The target is an NmrA family NAD(P)-binding protein from Actinomycetes, or possibly one domain of it. Its site combines helix surfaces with loops that expose both backbone groups and nonpolar side chains.

Target sequence: MWTIIKPGFFMENFRLDASYLLPRGVEGGIVSVLKPSTRLSLVAVHDIGVTVAAAVAEPARFHRVELELASDHLPMTAIAETLGRALGAPLTAPDMTEAEALAAGMPAYAGLSMELMNLAGQPARPEFARELGIPLTSFETWTRTGL

The starting binder was an antibody Fv: VH: QVQLQESGPGLVKPSETLSLTCTVSGGSIKERGKRWGWIRQPPGKGLEWIGSIVFTGITFYNPSLKSRVTISVDTSKNQFSLKMNSMTAADTAVYYCARVSFGKSDKKPWRWYSYFDYWGQGTLVTVSS VL: QSALTQPPSVSGAPGQRVAISCTGSSANIGAGSSVHWYQQLPRTAPKLLIYGNSKRASGVPDRFSGSQSGTSASLVITGLQPEDEADYFCQSYDVSQKASVFGTGTKVTVL

In silico complex, binder last:
């Protein structure tokens, strides 16, 4: 018996203490090379744990399942709007070059993976986990407790 | 239009907890794009940001004070509050509440700045035995 | 330690120009954080004067102006008047602390 879980982009990357998407706090804005229209297959770390627990509890139901796990699927514009409502600030999705993002505090290792997301997207979708009966955390819900 | 008023005791004993409330009038604490902050000023000295809160309950604290400070909000009363534990004489100050507003940076389109556009009158809190 | 340093005092005669410096670091003004200025009359709360480096708050006369360059900012008062006698504080955001920070304050005396 085997199950493969392939999680998407961690919602926790947007935490202030992660120093990843908000490396200079809210006033520094969202810093990334992800384009405003780029859609992310977001996953809450909690939902990965719930998925693993379900697979262990019902091994026959999850046998030979390859799950592209996402909790939500949103463009950067909607991510910025939702994040801004939670943080009490008017955040926007940036359209910045890699040079601008590095100068604003983007980690040097992040640029290539983000440009690949711009070009190819991510395969995970919330519908896949829903078809297996897994409860999911929307990005908006996550921002109330996970930031 | 928006007005803020601090309330709470003016005298606190050493080691005890300060509790202050700020009442917002002439506007809603749920106003989008705003935060609600606490700032203090020791007599004859400068200003220190304590922390801020969004009406959703999300808080931001000065790292130097974070271990002793809790800010909370009661949207039904249009109020937010400060609790500060383990008070000492060094905490004697005028305590202000203020509204936080944001503006768009002129330098880069993804950057924002924040400032305090409306302030309460302030309330003196003395820590003495 | 204050992250933003101001001269303790400046003075001028009525009608003169005074300037107040606000010196920060690469973690705040030098990181591109905007500077804001507050006027505090004796025994009153601070009042917003300048925000976003150079924008005047509502009702603030145009003899008050702000600017920013490098790791520093400046507030200039031209045509100094007796009612300008007050304490002035700069404020910015420190990206390393992820905190709002205030300057040490400057007393303006009108001679």
């Amino acid at each position: 018996m085997w199950t493969i879980i392939k999680p998407g982009f961690f919602m926790e990357n947007f935490r202030l203490d992660a120093s990843y998407l908000l490396p200079r706090g809210v006033e520094g804005g969202i810093v990334s090379v992800l384009k405003p229209s780029t859609r992310l297959s977001l996953v809450a770390v909690h939902d990965i744990g719930v998925t693993v627990a379900a697979a262990v509890a019902e091994p026959a139901r999850f046998h030979r399942v390859e799950l592209e796990l996402a909790s939500d699927h949103l463009p950067m514009t909607a991510i910025a709007e939702t994040l801004g409502r939670a943080l009490g600030a008017p955040l926007t999705a940036p359209d910045m070059t890699e040079a601008e993002a590095l100068a604003a505090g983007m980690p040097a290792y992040a640029g290539l993976s983000m440009e690949l997301m711009n070009l190819a997207g991510q395969p995970a979708r919330p519908e896949f986990a829903r078809e297996l009966g897994i409860p999911l955390t929307s990005f908006e819900t996550w921002t109330r407790t996970g930031l | 239009q928006v007005q803020l008023q601090e309330s709470g005791p003016g005298l606190v004993k050493p080691s005890e907890t300060l509790s202050l409330t700020c009442t917002v009038s002439g506007g809603s604490i749920k106003e989008r794009g705003k935060r609600w902050g606490w700032i203090r000023q020791p007599p004859g000295k400068g200003l220190e940001w304590i922390g801020s809160i969004v009406f959703t309950g999300i808080t931001f604290y000065n790292p130097s004070l974070k271990s002793r400070v809790t800010i909370s909000v009661d949207t039904s009363k249009n109020q937010f509050s400060l609790k500060m534990n383990s008070m000492t004489a060094a905490d004697t100050a005028v305590y202000y509440c203020a509204r936080v507003s944001f503006g768009k940076s002129d330098k880069k389109p993804w950057r924002w700045y924040s400032y305090f556009d409306y302030w309460g009158q302030g309330t003196l809190v003395t820590v003495s035995s | 330690q204050s992250a933003l340093t101001q001269p303790p005092s400046v003075s001028g005669a009525p009608g003169q120009r005074v300037a107040i410096s606000c010196t920060g670091s690469s973690a705040n003004i030098g990181a591109g954080s905007s500077v804001h200025w507050y006027q505090q009359l004796p025994r009153t709360a601070p009042k917003l004067l300048i925000y976003g480096n150079s924008k005047r708050a509502s009702g603030v006369p145009d003899r008050f102006s702000g600017s920013q360059s490098g790791t520093s900012a400046s507030l200039v008062i031209t045509g100094l008047q007796p009612e300008d006698e007050a304490d002035y504080f700069c404020q910015s955001y420190d990206v390393s602390q992820k905190a709002s920070v205030f300057g040490t304050g400057t007393k303006v005396t009108v001679l």

Numbering is sequential along each chain; binder residues carry a VH or VL label, and unlabelled residues are the target's. All structures and binding outcomes here were estimated by computation, and none was measured.

At the start, VH CDR1 and CDR2 lay against target residues Arg85 to Gly88, with VH Phe60 also reaching Leu16. VH CDR3 touched Glu27, Ala89, Pro90, Met96 and Glu100, while VL Tyr93 rested on Glu27.

## Design 1: VH W112A and VL V95M

The affinity conferred by VH W112A with VL V95M was predicted to exceed that of the starting binder. VH Trp112 had packed on Pro90 and hydrogen-bonded to the backbones of Glu27 and Pro90; alanine kept only the packing. VL Val95 had made no lasting contact, whereas the longer methionine reached Arg24.

VL Tyr93 also gained a hydrogen bond to the Arg24 backbone, and VH Phe60 met Val26. Removing bulk may have let the binder settle closer to this loop, though neither mutation can be credited alone. Both were carried forward as the running best.

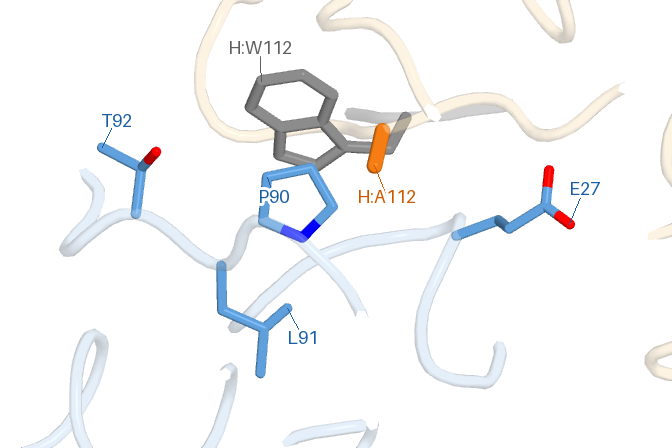
VH W112A near Glu27 and Pro90, with the old side chain gray, the new one orange and target residues blue. These views use one predicted model apiece and draw its polar contacts as dashes; some don't hold up in repeat predictions, and the text doesn't count them.

## Design 2: VH R35G and VL S100H

Against the running best, VH R35G with VL S100H was predicted to bind far more weakly. VH Arg35 had hydrogen-bonded to the Leu87 backbone, and VL Ser100 had grazed Glu27. The variant could not be placed reliably on the target. Glycine has no side chain to donate that bond, and histidine may have crowded Glu27. Both were dropped.

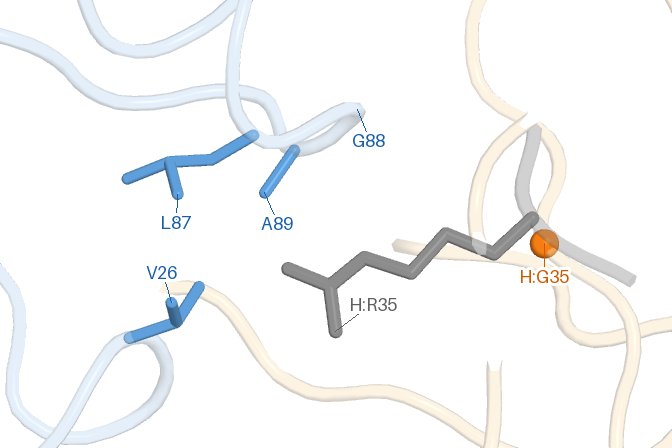
VH R35G near Val26, Leu87 and Gly88.

## Design 3: VH R35T and W110S

Applied to this binder, VH R35T and W110S were predicted to be highly detrimental to binding. Threonine at VH 35 rested on Gly88 but lacked the bond to Leu87, probably because it was too short. VH Trp110 had covered Pro94 and Met96, while serine only brushed Gly29 and Thr92. Either loss could have mattered, and neither mutation was kept.

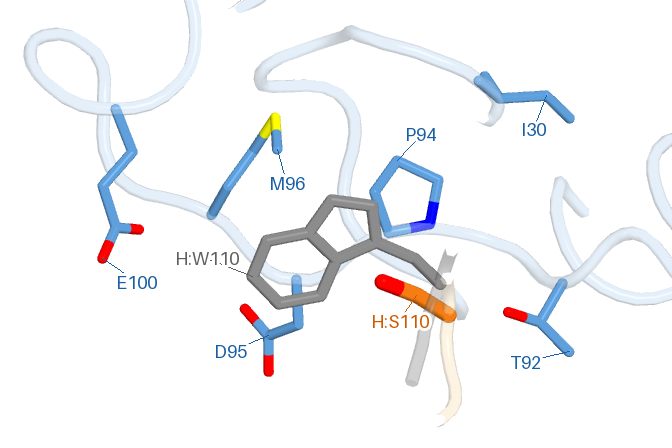
VH W110S near Thr92, Pro94 and Met96.

## Design 4: VH F102K, W110S and A112H

VH F102K, W110S and A112H yielded a much looser binder in the model, with no dependable bound arrangement. VH Phe102 had covered Gly88 to Pro90, VH Trp110 had lain on Pro94 and Met96, and VH Ala112 had touched Pro90. Charged or polar replacements plausibly suited this largely nonpolar stretch poorly. The running best stood.

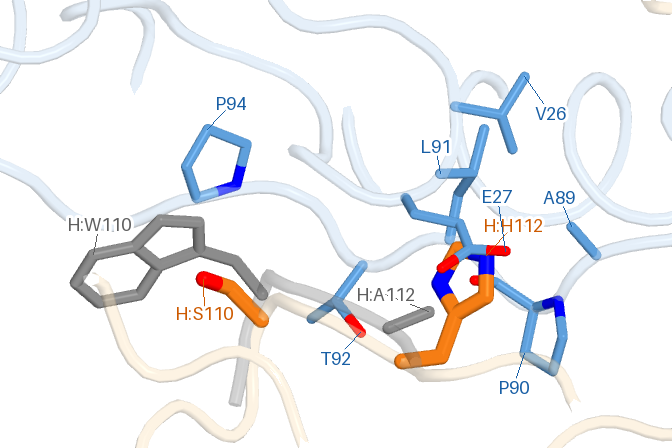
VH W110S and A112H near Glu27, Pro90 and Pro94.

## Design 5: VH R111P and VL Y93R

For VH R111P with VL Y93R, the computed effect on binding was strongly unfavorable. Proline at VH 111 removed a positive charge near Arg24 and packed on Gly28 and Gly29. However, VH Trp110 left Pro94 and Met96, and VH Ala112 left Pro90, suggesting that the rigid proline had reshaped CDR3. Arginine at VL 93 still touched Glu27, but formed no salt bridge and lost tyrosine's bond to the Arg24 backbone. The pair was discarded.

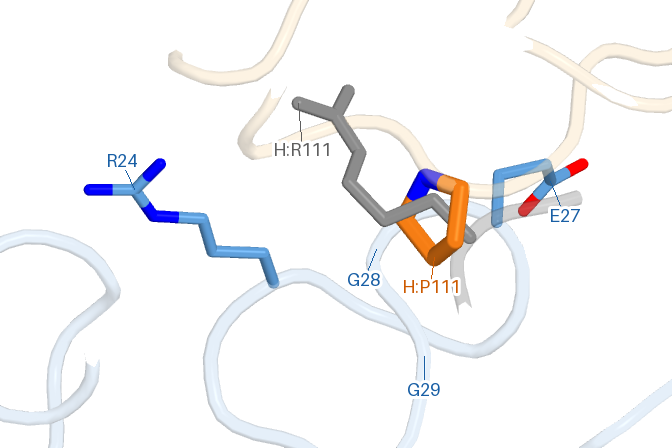
VH R111P near Arg24, Gly28 and Gly29.

## Design 6: VH G33N

The predicted affinity conferred by VH G33N surpassed that of the running best. Glycine had scarcely reached Gly88, whereas asparagine packed on Pro90. VH Thr56 gained packing and a hydrogen bond to the Ala86 backbone, and VH Trp110 regained contact with Glu100, although VH Phe102 left Gly88.

This mutation came alone, so the gain could be assigned to it. The added side chain may have filled space beside Pro90 and steadied CDR1. This became the running best.

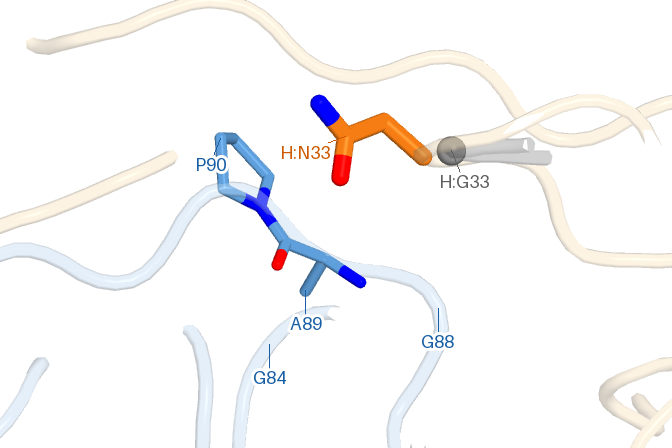
VH G33N near Gly88 and Pro90.

## Design 7: VH I58Y and W110E

Compared with the running best, VH I58Y with W110E was modelled as roughly equivalent. Tyrosine at VH 58 kept Leu87 and Leu147 and exchanged Ala86 for Leu16. Glutamate at VH 110 kept Met96 but lost Pro94 and Glu100. Tryptophan was therefore apparently replaceable there, although the tyrosine may have offset a cost. Neither mutation was adopted.

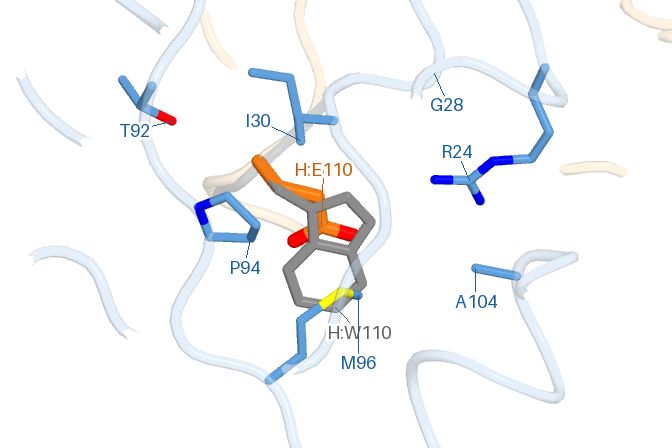
VH W110E near Pro94, Met96 and Ala104.

## Design 8: VH K34Y, R35M and K104Y

Together, VH K34Y, R35M and K104Y were predicted to harm binding severely, and no trustworthy complex emerged. VH Lys34 had made a backbone-to-backbone hydrogen bond with Gly88, VH Arg35 had bonded to Leu87, and VH Lys104 had lain against Pro90. Methionine has length but no donor for the Leu87 backbone, and the tyrosines may have been too bulky. All were rejected.

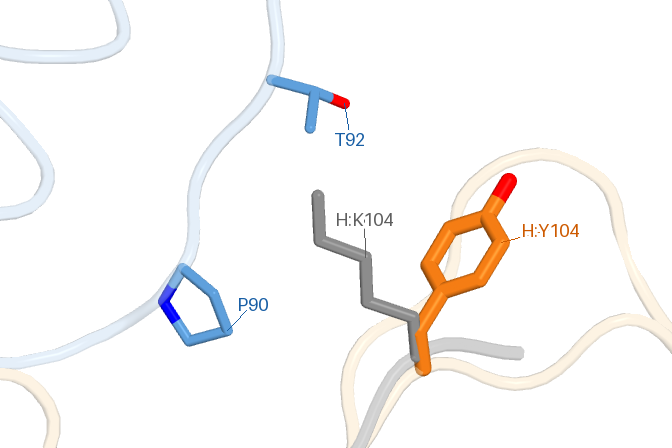
VH K104Y near Pro90 and Thr92, with the variant laid onto the earlier design's pose.

## Design 9: VH K104R

VH K104R yielded a binder predicted to be about equivalent to the running best. Lysine had packed on Pro90, and arginine instead hydrogen-bonded to its backbone. Both are long and positive, and one contact seemingly made up for the other. Lysine was retained.

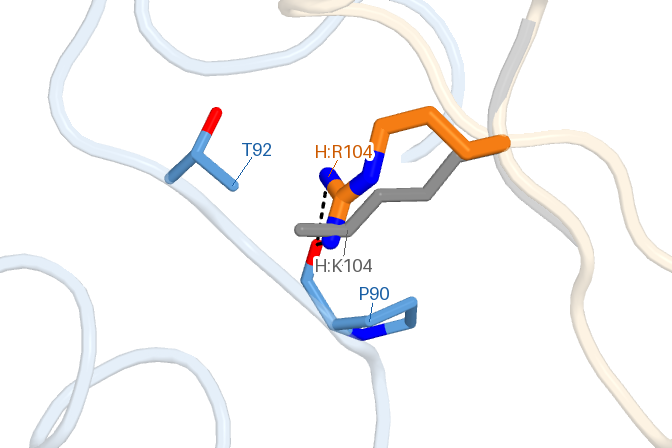
VH K104R near Pro90 and Thr92.

## Design 10: VH R35Q, VH V100Q and VL Q97D

The computed effect of VH R35Q, VH V100Q and VL Q97D on binding was favorable. Glutamine at VH 35 preserved the bond to the Leu87 backbone, suggesting that a donor with enough reach mattered more than a positive charge. VH Gln100 grazed Glu27, where valine had made no stable contact. VL 97 had no persistent contact before or after, while VL Met95 gained Gly28.

These small shifts did not clearly explain the improvement or single out a mutation. All three entered the running best.

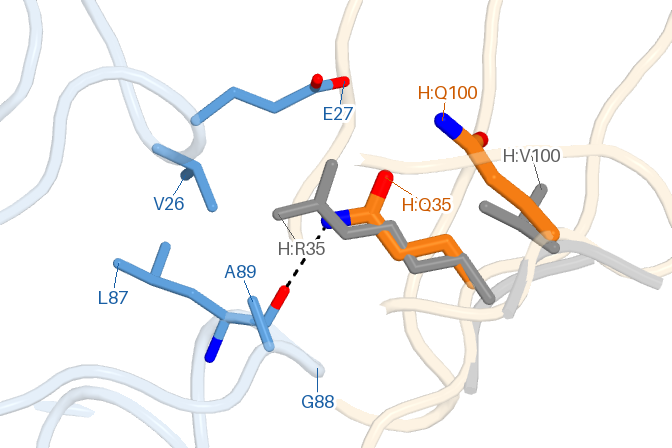
VH R35Q and V100Q near Glu27, Leu87 and Gly88.

## Design 11: VH F102V and S114V

The affinity conferred by VH F102V and S114V was predicted to trail far behind that of the running best. Valine at VH 102 still touched Ala89 and Pro90, though with a smaller side chain. Valine at VH 114 kept the backbone hydrogen bond to Glu27 but lost the one from serine's hydroxyl, likely leaving the carboxylate poorly partnered. VH Lys34 also lost its bond to Gly88. Neither mutation was kept.

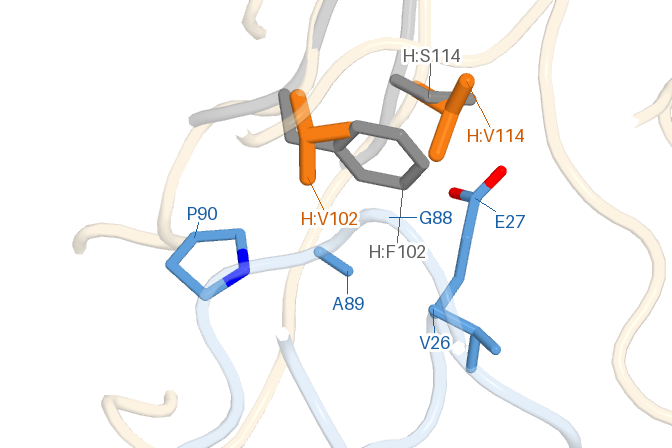
VH F102V and S114V near Glu27, Ala89 and Pro90.

## Design 12: VH K34I, F60L and S114Y

Relative to the running best, VH K34I, F60L and S114Y gave much weaker predicted binding. Isoleucine at VH 34 lost the backbone bond to Gly88. Leucine at VH 60 hardly reached Leu16, whereas phenylalanine had covered both Leu16 and Val26.

Tyrosine at VH 114 bonded to the Gly88 and Ala89 backbones but only packed on Glu27, giving up serine's hydrogen bonds. Its bulk may have displaced VH Phe102 from Ala89 and VH Lys104 from Pro90. The running best remained.

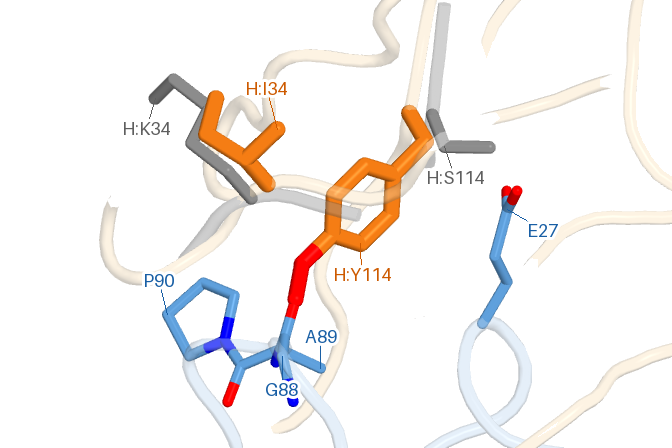
VH S114Y and K34I near Glu27, Gly88 and Ala89.

## Design 13: VH P109L and VL Y93D

In this binder, VH P109L with VL Y93D was expected to be very damaging to binding, and its placement on the target was uncertain. VH Pro109 had only skimmed Thr92 but may have helped shape CDR3. VL Tyr93 had bonded to the Arg24 backbone and packed on Glu27; aspartate is shorter and could repel that glutamate. Both mutations were dropped.

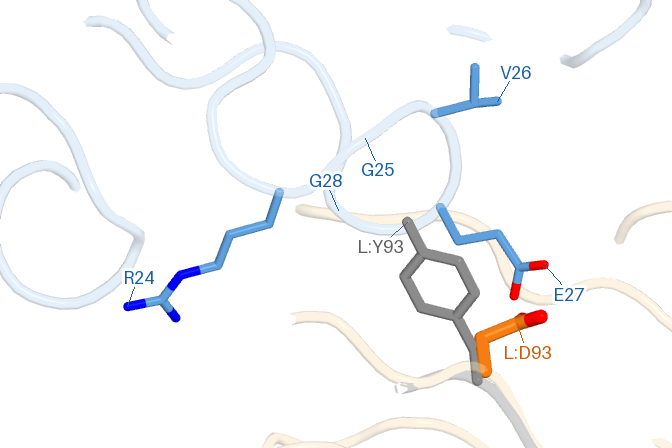
VL Y93D near Arg24 and Glu27, with the variant laid onto the earlier design's pose.

## Design 14: VH Q35D, T56P and F102Y

VH Q35D, T56P and F102Y yielded a far looser binder in the prediction, without a credible bound structure. VH Gln35 and VH Thr56 had bonded to the backbones of Leu87 and Ala86, respectively, and neither aspartate nor proline can donate to a carbonyl. Tyrosine added a hydroxyl where VH Phe102 had covered Ala89 and Pro90, with an effect that could not be separated. None was carried forward.

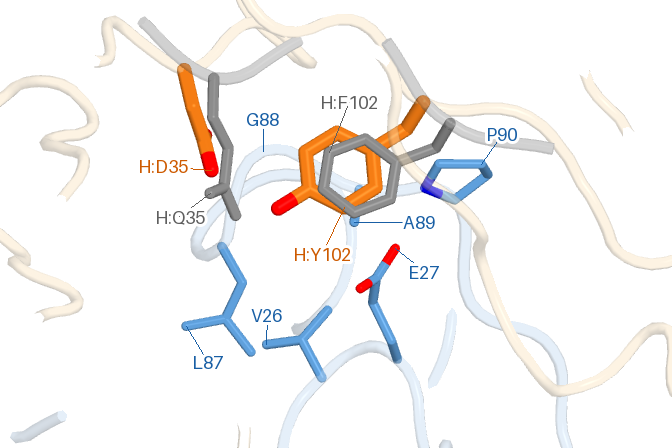
VH F102Y and Q35D near Leu87, Ala89 and Pro90.

## What the predictions favored

Design 10 was the overall best, with a confidently modelled interface and far stronger predicted binding than the start. It carried VH G33N, R35Q, V100Q and W112A, plus VL V95M and Q97D.

Final sequence: VH: QVQLQESGPGLVKPSETLSLTCTVSGGSIKERNKQWGWIRQPPGKGLEWIGSIVFTGITFYNPSLKSRVTISVDTSKNQFSLKMNSMTAADTAVYYCARQSFGKSDKKPWRAYSYFDYWGQGTLVTVSS VL: QSALTQPPSVSGAPGQRVAISCTGSSANIGAGSSVHWYQQLPRTAPKLLIYGNSKRASGVPDRFSGSQSGTSASLVITGLQPEDEADYFCQSYDMSDKASVFGTGTKVTVL

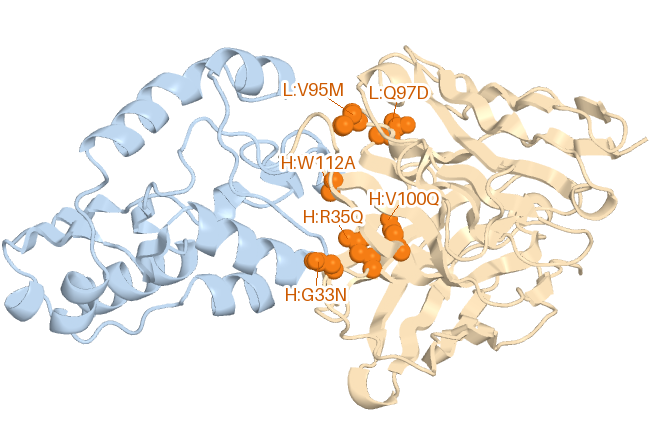
The final complex, with the target pale blue, the binder pale orange and side chains that differ from the start as orange spheres.

The predictions favored hydrogen bonds to the target backbone from Ala86 to Gly88, supplied by VH Thr56, the backbone of VH Lys34, and a long donor at VH 35, either glutamine or arginine. Around Pro90 they favored VH Asn33, VH Phe102, a small VH Ala112, and lysine or arginine at VH 104. Across Leu16 and the Arg24 to Gly28 stretch, the best design used aromatic VH Phe60 and VL Tyr93, flexible VL Met95, and the small hydroxyl side chain of VH Ser114. VH 58 and VH 110 tolerated at least one joint change.

The predictions argued against short or non-donating side chains at VH 35, charge at VL 93, nonpolar or bulky replacements at VH 114, and new prolines at VH 56 or VH 111. Those cautions all came from combined mutations, so each remained an inference.